Client: The target is the phosphocarrier protein HPr from Bacillota: MNNMNKMKIRLNATADVQEFVRAAEKCDFDIDIQYDSTIVDAKSILGIFSLGLAKIFTVNCHGENAEFVDAIQKFAVA

The starting antibody Fv, numbered sequentially along each chain, is: VH: QVQLVQSGAEVKKPGASVKVSCKAFGYTFTDYEMHWVRQAPGQGLEWVGWILFSDGRTNYAQKFQGRVTMTRDTSISTAYMELSRLRSDDTAVYYCARDDLRNLGAFIWGQGTMVTVSS VL: DIQMTQSPSSVSASVGDRVTIACRASESVDKLLNWYQQRPGKAPQLLIYAAKKLASGVPSRFSGSGSGTDFTLTINSLQPEDFATYYCQQMYDTEETFGGGTKLEIK

Modelled complex:
Amino acid sequence: MNNMNKMKIRLNATADVQEFVRAAEKCDFDIDIQYDSTIVDAKSILGIFSLGLAKIFTVNCHGENAEFVDAIQKFAVA
Amino acid sequence: QVQLVQSGAEVKKPGASVKVSCKAFGYTFTDYEMHWVRQAPGQGLEWVGWILFSDGRTNYAQKFQGRVTMTRDTSISTAYMELSRLRSDDTAVYYCARDDLRNLGAFIWGQGTMVTVSS
Amino acid sequence: DIQMTQSPSSVSASVGDRVTIACRASESVDKLLNWYQQRPGKAPQLLIYAAKKLASGVPSRFSGSGSGTDFTLTINSLQPEDFATYYCQQMYDTEETFGGGTKLEIK
Repeated sequence: MNNMNKMKIRLNATADVQEFVRAAEKCDFDIDIQYDSTIVDAKSILGIFSLGLAKIFTVNCHGENAEFVDAIQKFAVA
Repeated sequence: QVQLVQSGAEVKKPGASVKVSCKAFGYTFTDYEMHWVRQAPGQGLEWVGWILFSDGRTNYAQKFQGRVTMTRDTSISTAYMELSRLRSDDTAVYYCARDDLRNLGAFIWGQGTMVTVSS
Repeated sequence: DIQMTQSPSSVSASVGDRVTIACRASESVDKLLNWYQQRPGKAPQLLIYAAKKLASGVPSRFSGSGSGTDFTLTINSLQPEDFATYYCQQMYDTEETFGGGTKLEIK
């Protein structure tokens, strides 16, 4: 049984998206970001912008990277 | 429609400070960055920094670190940029601009505020 | 920070001409590249965002292209109102930088 690493985050500004994507780009595995039924590549700034700001997203990592988890903790909700 | 209206022109002496205001009309509840960009006469656009309107976080261009302070008053939808220890080469039009998610974060601009620094 | 280089710095052209303006980034900015038009004495206004998407109300004679480091703005069939200065801007990095501008003058 593999728990996909799932985190709930909120990105309130374009700068938050830019910072999040830069952290995601350092991972050598796929990362998905999801809002409602829409899933986009977490490494795509324009993809995330199309979802909008100030929404609660689910981040699904297809691997593990402690540095990434630490980097995005500032965006975590609950 | 979002509209940004800036305070009037300022004339200052070297060593003084200036504080420019930018009031937003048509504000939504979506958070946004208020950017400041300046343009010296006959020159190009130079990014100064931004302030996140909801929590007051700022990010300043390295060139302005230590001389610029950006603040906001959420109750009147107004952002401020204060530049201290003015020099003659700070003479410029100072624009506020907000990111607009409808255009994937591209700017909507205020009308500009001329700041003239002369002895 | 990411340096943006525009060329040419100025161009003279006539009404009806086709003009192409280039913008080069010092490192990849993906498609996070905007174009602004600034008429004399006025604030800049958004022309193109995400490298190629036209802002609302912008005539179809304007087009943008490119990705990564090399971008172009093309104006087909210049009109009198198009004589202005054009700036590219990257928003890939949080320190969002502008190109030096291209002044389009009437010949």

Consultant: All structures and binding changes here are computed rather than measured, and reflect how a prediction rates each variant's interface.

Client: What does VH F29S/D31N/D99L do?

Consultant: Predicted affinity increases, and this mutant becomes the incumbent. In CDR-H3, D99 hydrogen-bonds to target T14, which L99 only grazes. In CDR-H1, position 31 shifts its light touch from target N12 to A54, while neither residue at 29 makes lasting contact. VH W50 and L52 gain packing on target A13 and N12 respectively, although VH L101 loses some. No one substitution can take the credit.

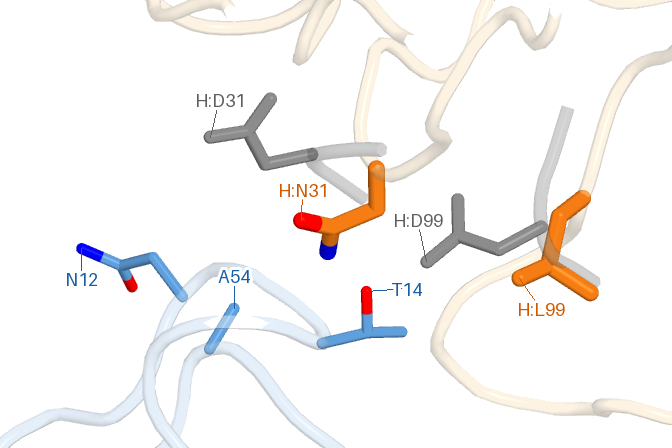
VH D99L and D31N are shown with target N12, T14 and A54, with old side chains gray, new ones orange and target residues blue. In every panel, a dashed line is a polar contact in that particular model; the text goes by what most predictions agree on, which may be fewer bonds.

Client: What about VH L99E?

Consultant: It ranks lower, so L99 stays. Glutamate restores a hydrogen bond to target T14, but packing on target A13, I45 and L46 is partly lost or rearranged. Since aspartate also belongs to a lower-ranked design, burying a carboxylate here may cost more than the bond repays.

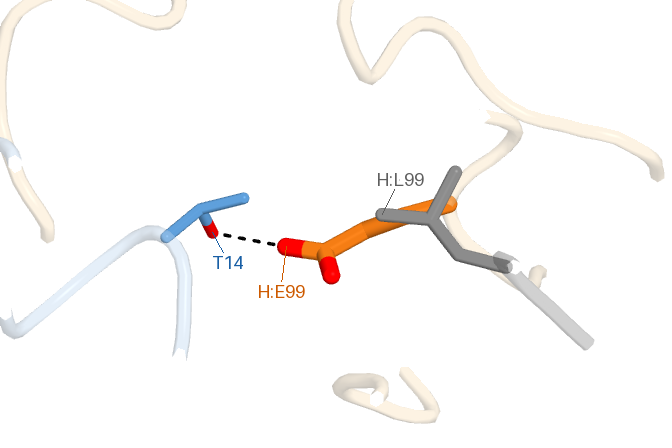
VH L99E is shown with target T14.

Client: And VH L52G with VL D30A?

Consultant: The calculation strongly disfavors the pair. In the incumbent, L52 in CDR-H2 rests against target N12 and A13, and D30 in CDR-L1 against target I45. Smaller residues would plausibly forfeit that packing, but the mutant cannot be placed reliably, so its contacts are unknown.

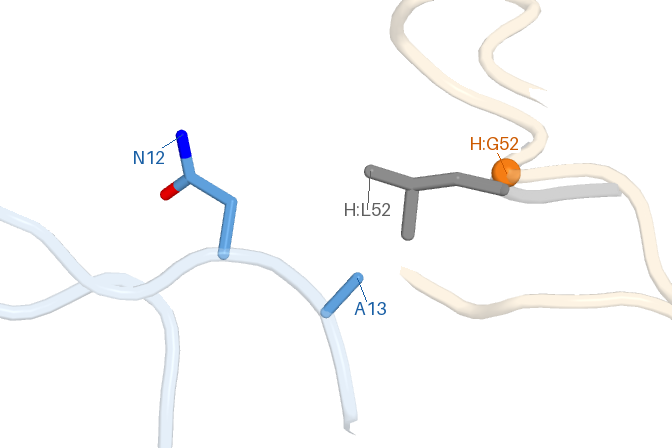
VH L52G is overlaid on the incumbent's pose beside target N12 and A13.

Client: How does VH L104P with VL D30R fare?

Consultant: It is predicted to impair binding. VL R30 trades packing on target I45 for a salt bridge with E25, while proline in CDR-H3 gives up the leucine's contact with target F49. The new charge pair apparently cannot offset the lost packing.

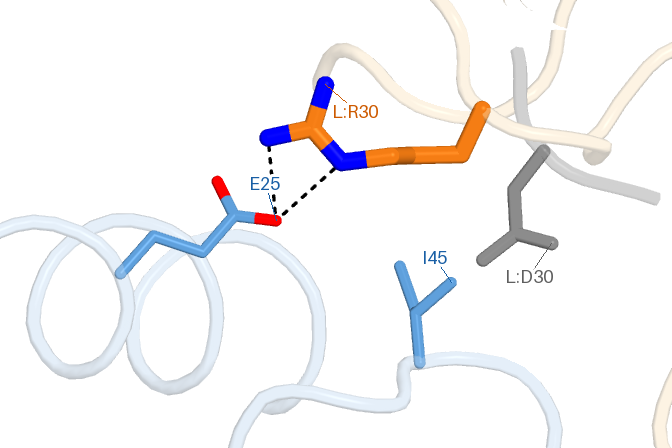
VL D30R is shown with target E25 and I45.

Client: What happens with VL L32I/E96S?

Consultant: This mutant ranks higher and is carried forward. In CDR-L1, I32 meets the same hydrophobic target residues as leucine: I45, L46 and F49. In CDR-L3, serine drops the glutamate's faint contact with target T14. A better-fitting branched side chain or one less acid near T14 could be responsible, but the contacts don't settle it.

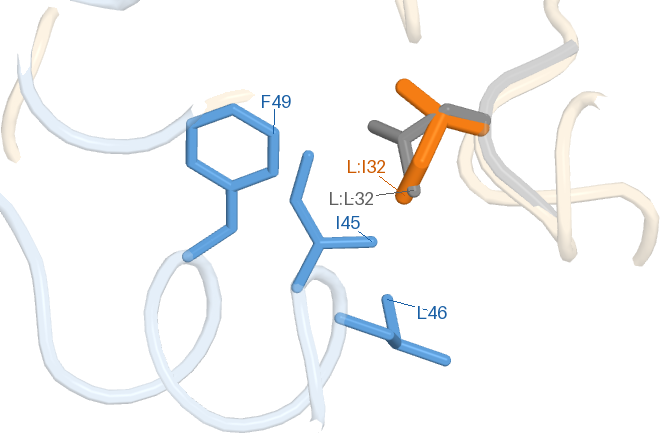
VL L32I is shown with target I45, L46 and F49.

Client: And VH R102H with VL Y92Q?

Consultant: Predicted affinity decreases. In CDR-H3, R102 hydrogen-bonds to the backbone of target A54, whereas histidine just brushes G52, L53 and K55. In CDR-L3, Y92 packs against target I45 and makes a backbone hydrogen bond to R22, whereas glutamine only skims Q18 and I45. The salt bridge from VL D93 to target R22 also disappears. Either substitution could be at fault.

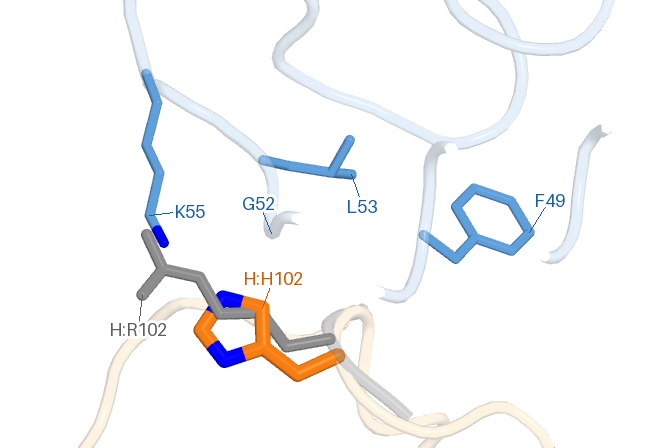
VH R102H is shown with target F49, G52, L53 and K55, with the old binder overlaid on the new pose.

Client: What does VH R102N do?

Consultant: It is favored by the calculation and becomes the incumbent. Asparagine exchanges the bond to target A54 for light contact with G52, L53 and K55, and VL A50 gains packing on target L46. A small, neutral side chain may fit more easily beside this target loop. Histidine makes the same light contacts, so those alone don't explain the gain.

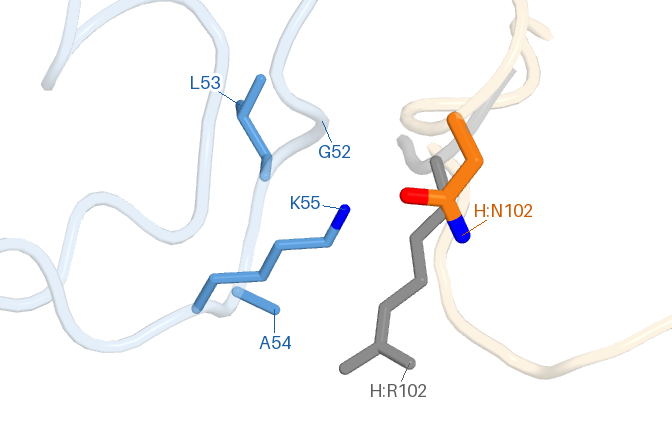
VH R102N is shown with target G52, L53, A54 and K55.

Client: What about VH L104P on its own?

Consultant: Predicted affinity decreases sharply. The contact with target F49 goes, as does the backbone hydrogen bond between VH L101 and target L53, although VH N102 now bonds to that backbone. Proline lacks leucine's reach and restricts the main chain, so it probably both removes hydrophobic packing and distorts CDR-H3.

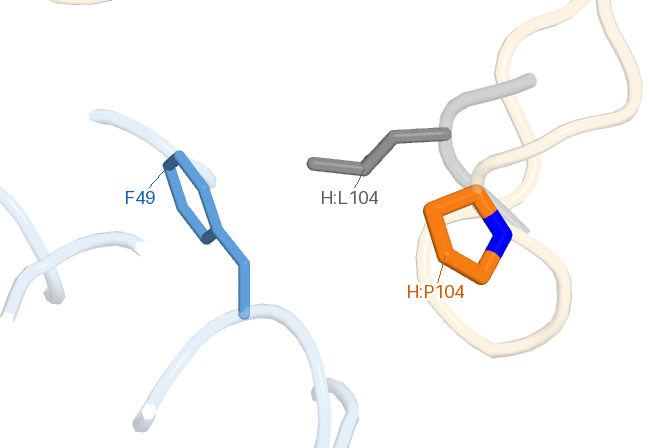
VH L104P is shown with target F49.

Client: And returning to two starting residues with VH N31D/N102R?

Consultant: That ranks lower. D31 settles against target A54, which asparagine only grazes, and R102 regains its bond to the A54 backbone. However, VL A50 leaves target L46, and VL T94 loses its backbone bond to target Q18. This agrees with the preference for N102, but leaves the effect of D31 unresolved.

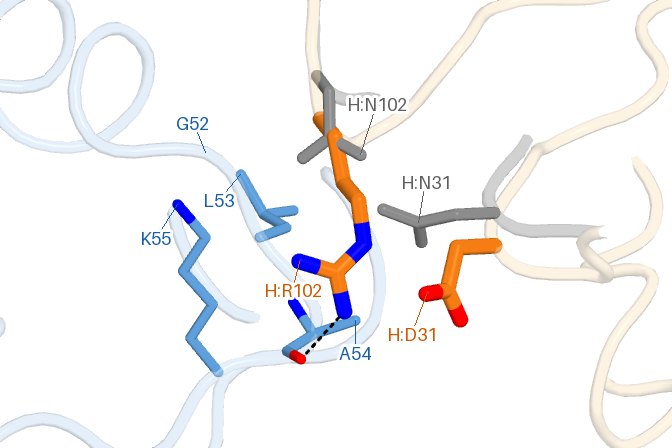
VH N102R and N31D are shown with target G52, L53, A54 and K55.

Client: How about VH R57Y with VL I32L/Y92W?

Consultant: The calculation disfavors it. Tyrosine in CDR-H2 loses the arginine's salt bridge with target D16, and VL L32 keeps target I45 and F49 but misses L46. Tryptophan spreads over target V21, R22, E25 and I45, yet lacks the hydrogen bond from VL Y92 to E25. VL D30 also ends up close to that like charge. The broader packing seems not to cover these costs.

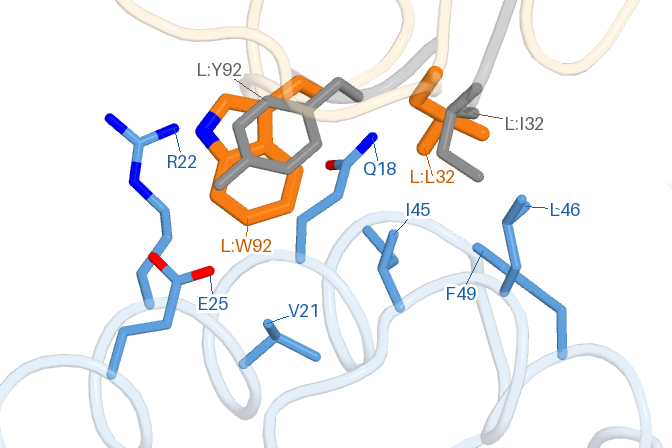
VL Y92W and I32L are shown with target Q18, V21, R22, E25, I45, L46 and F49.

Client: What does VL E27D change?

Consultant: Predicted affinity is essentially unchanged, and the incumbent stays. This CDR-L1 glutamate hardly reaches target R22, and the shorter aspartate makes no persistent contact, which suggests a peripheral position.

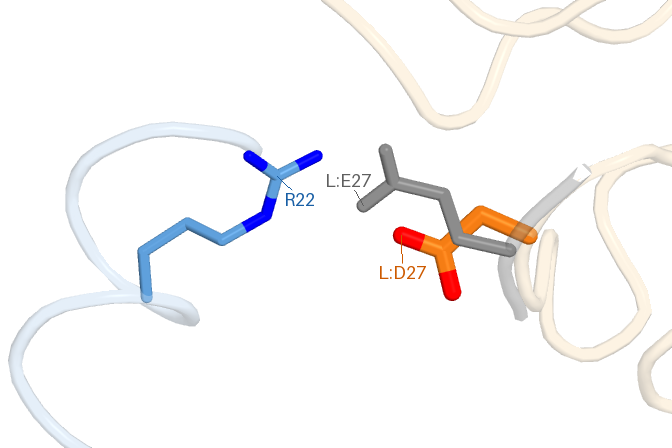
VL E27D is shown with target R22.

Client: And VL D30F?

Consultant: It ranks far lower. Aspartate lies against target I45, whereas phenylalanine merely brushes E25. VL I32 also loses target F49, and the backbone bond from VL T94 to target Q18 gives way to one from VL Y92. The ring may be too bulky to sit where aspartate does, even with a hydrophobic partner nearby.

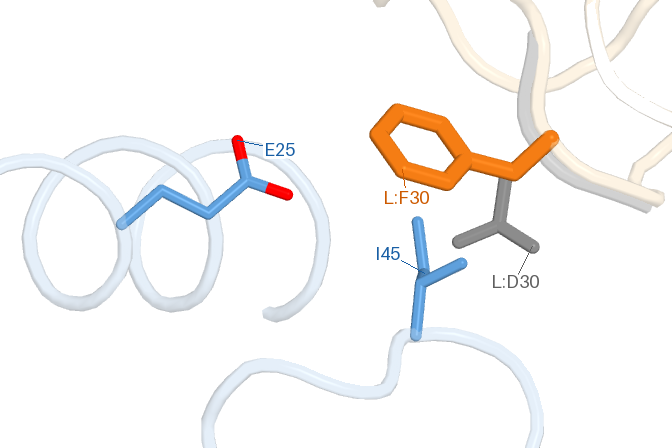
VL D30F is shown with target E25 and I45.

Client: What comes of VH R57Y/L104I with VL D93R?

Consultant: It is predicted to impair binding severely. The incumbent has salt bridges from VH R57 to target D16 and from VL D93, in CDR-L3, to target R22, while VH L104 meets target F49. No dependable pose emerges for the mutant. Removing both bridges and putting a positive charge near R22 is a plausible cause, but only an inference.

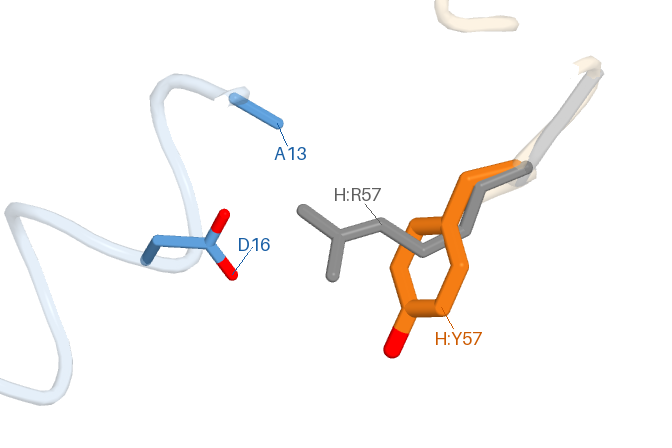
VH R57Y is overlaid on the incumbent's pose beside target A13 and D16.

Client: What if CDR-H1 reverts through VH S29F/N31D?

Consultant: Predicted affinity decreases greatly. Position 29 still has no lasting target contact, and 31 loses its slight touch on target L53 and A54. Farther away, VH L52 leaves target A13, VH L101 loses its bond to target L53, and VL D30 leaves target I45. The S29 and N31 pair therefore seems to act indirectly, perhaps through loop shape.

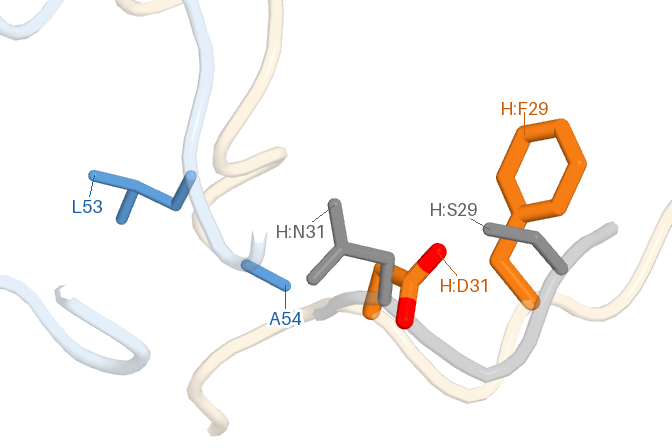
VH N31D and S29F are shown with target L53 and A54.

Client: And VH N31H with VL D93P?

Consultant: This mutant is heavily disfavored. VH N31 sits lightly by target L53 and A54, while VL D93 supplies the bridge to target R22 and a backbone bond to Q18. Proline removes that charge and may bend CDR-L3, but the modelled pose is too uncertain to show new contacts, and histidine could contribute too.

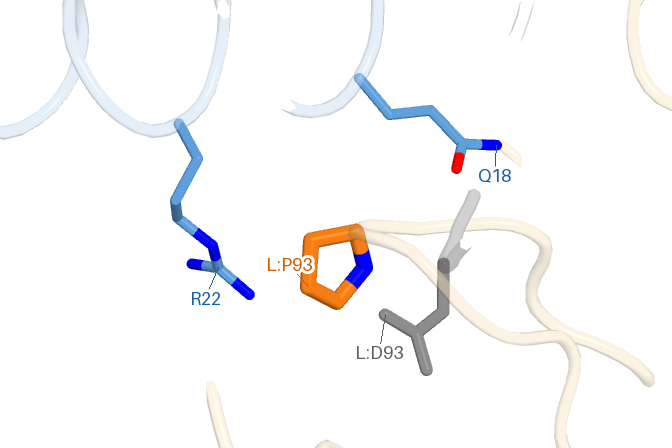
VL D93P is shown with target Q18 and R22.

Client: Which design ranks highest overall?

Consultant: The incumbent carrying VH F29S/D31N/D99L/R102N and VL L32I/E96S. It ranks far above the start, and its interface is predicted with moderate confidence. Its sequence is: VH: QVQLVQSGAEVKKPGASVKVSCKAFGYTSTNYEMHWVRQAPGQGLEWVGWILFSDGRTNYAQKFQGRVTMTRDTSISTAYMELSRLRSDDTAVYYCARLDLNNLGAFIWGQGTMVTVSS VL: DIQMTQSPSSVSASVGDRVTIACRASESVDKILNWYQQRPGKAPQLLIYAAKKLASGVPSRFSGSGSGTDFTLTINSLQPEDFATYYCQQMYDTESTFGGGTKLEIK

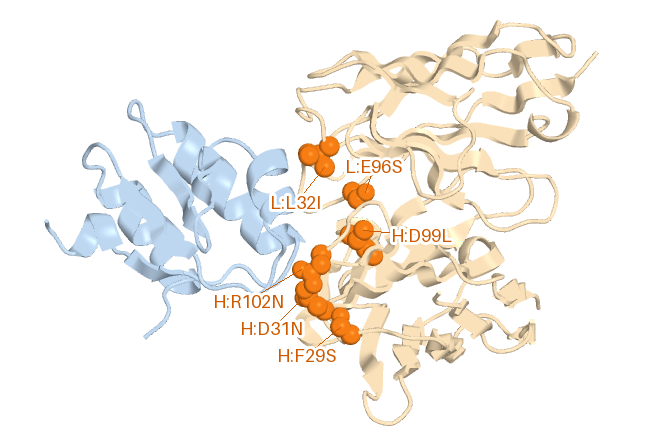
The whole final complex is shown with the target pale blue, the binder pale orange and side chains that differ from the start as orange spheres.

Client: So what does this target want from a binder?

Consultant: The predictions favor aliphatic side chains against the target's helical patch of I45, L46 and F49, supplied by VL I32 and VH L104, with VL D30, K31, A50 and Y92 packing alongside. VH W50 and L52 provide bulky nonpolar cover for target N12, A13 and A15, and VH L101 holds target L53 through packing and a backbone bond.

Around these, the favored designs match charges, with basic VH R57 at target D16 and acidic VL D93 at target R22. Hydrogen bonds join VH E33 to target T14, VL Y92 to target E25, and the CDR-L3 backbone to target Q18. The calculation also prefers leucine at VH 99, asparagine at VH 102, and VH S29 and N31 together.

It disfavors an acid at VH 99, proline at VH 104 and phenylalanine at VL 30. Mutants that remove either salt bridge or shrink VH L52 also rank lower, though those substitutions appear only alongside others.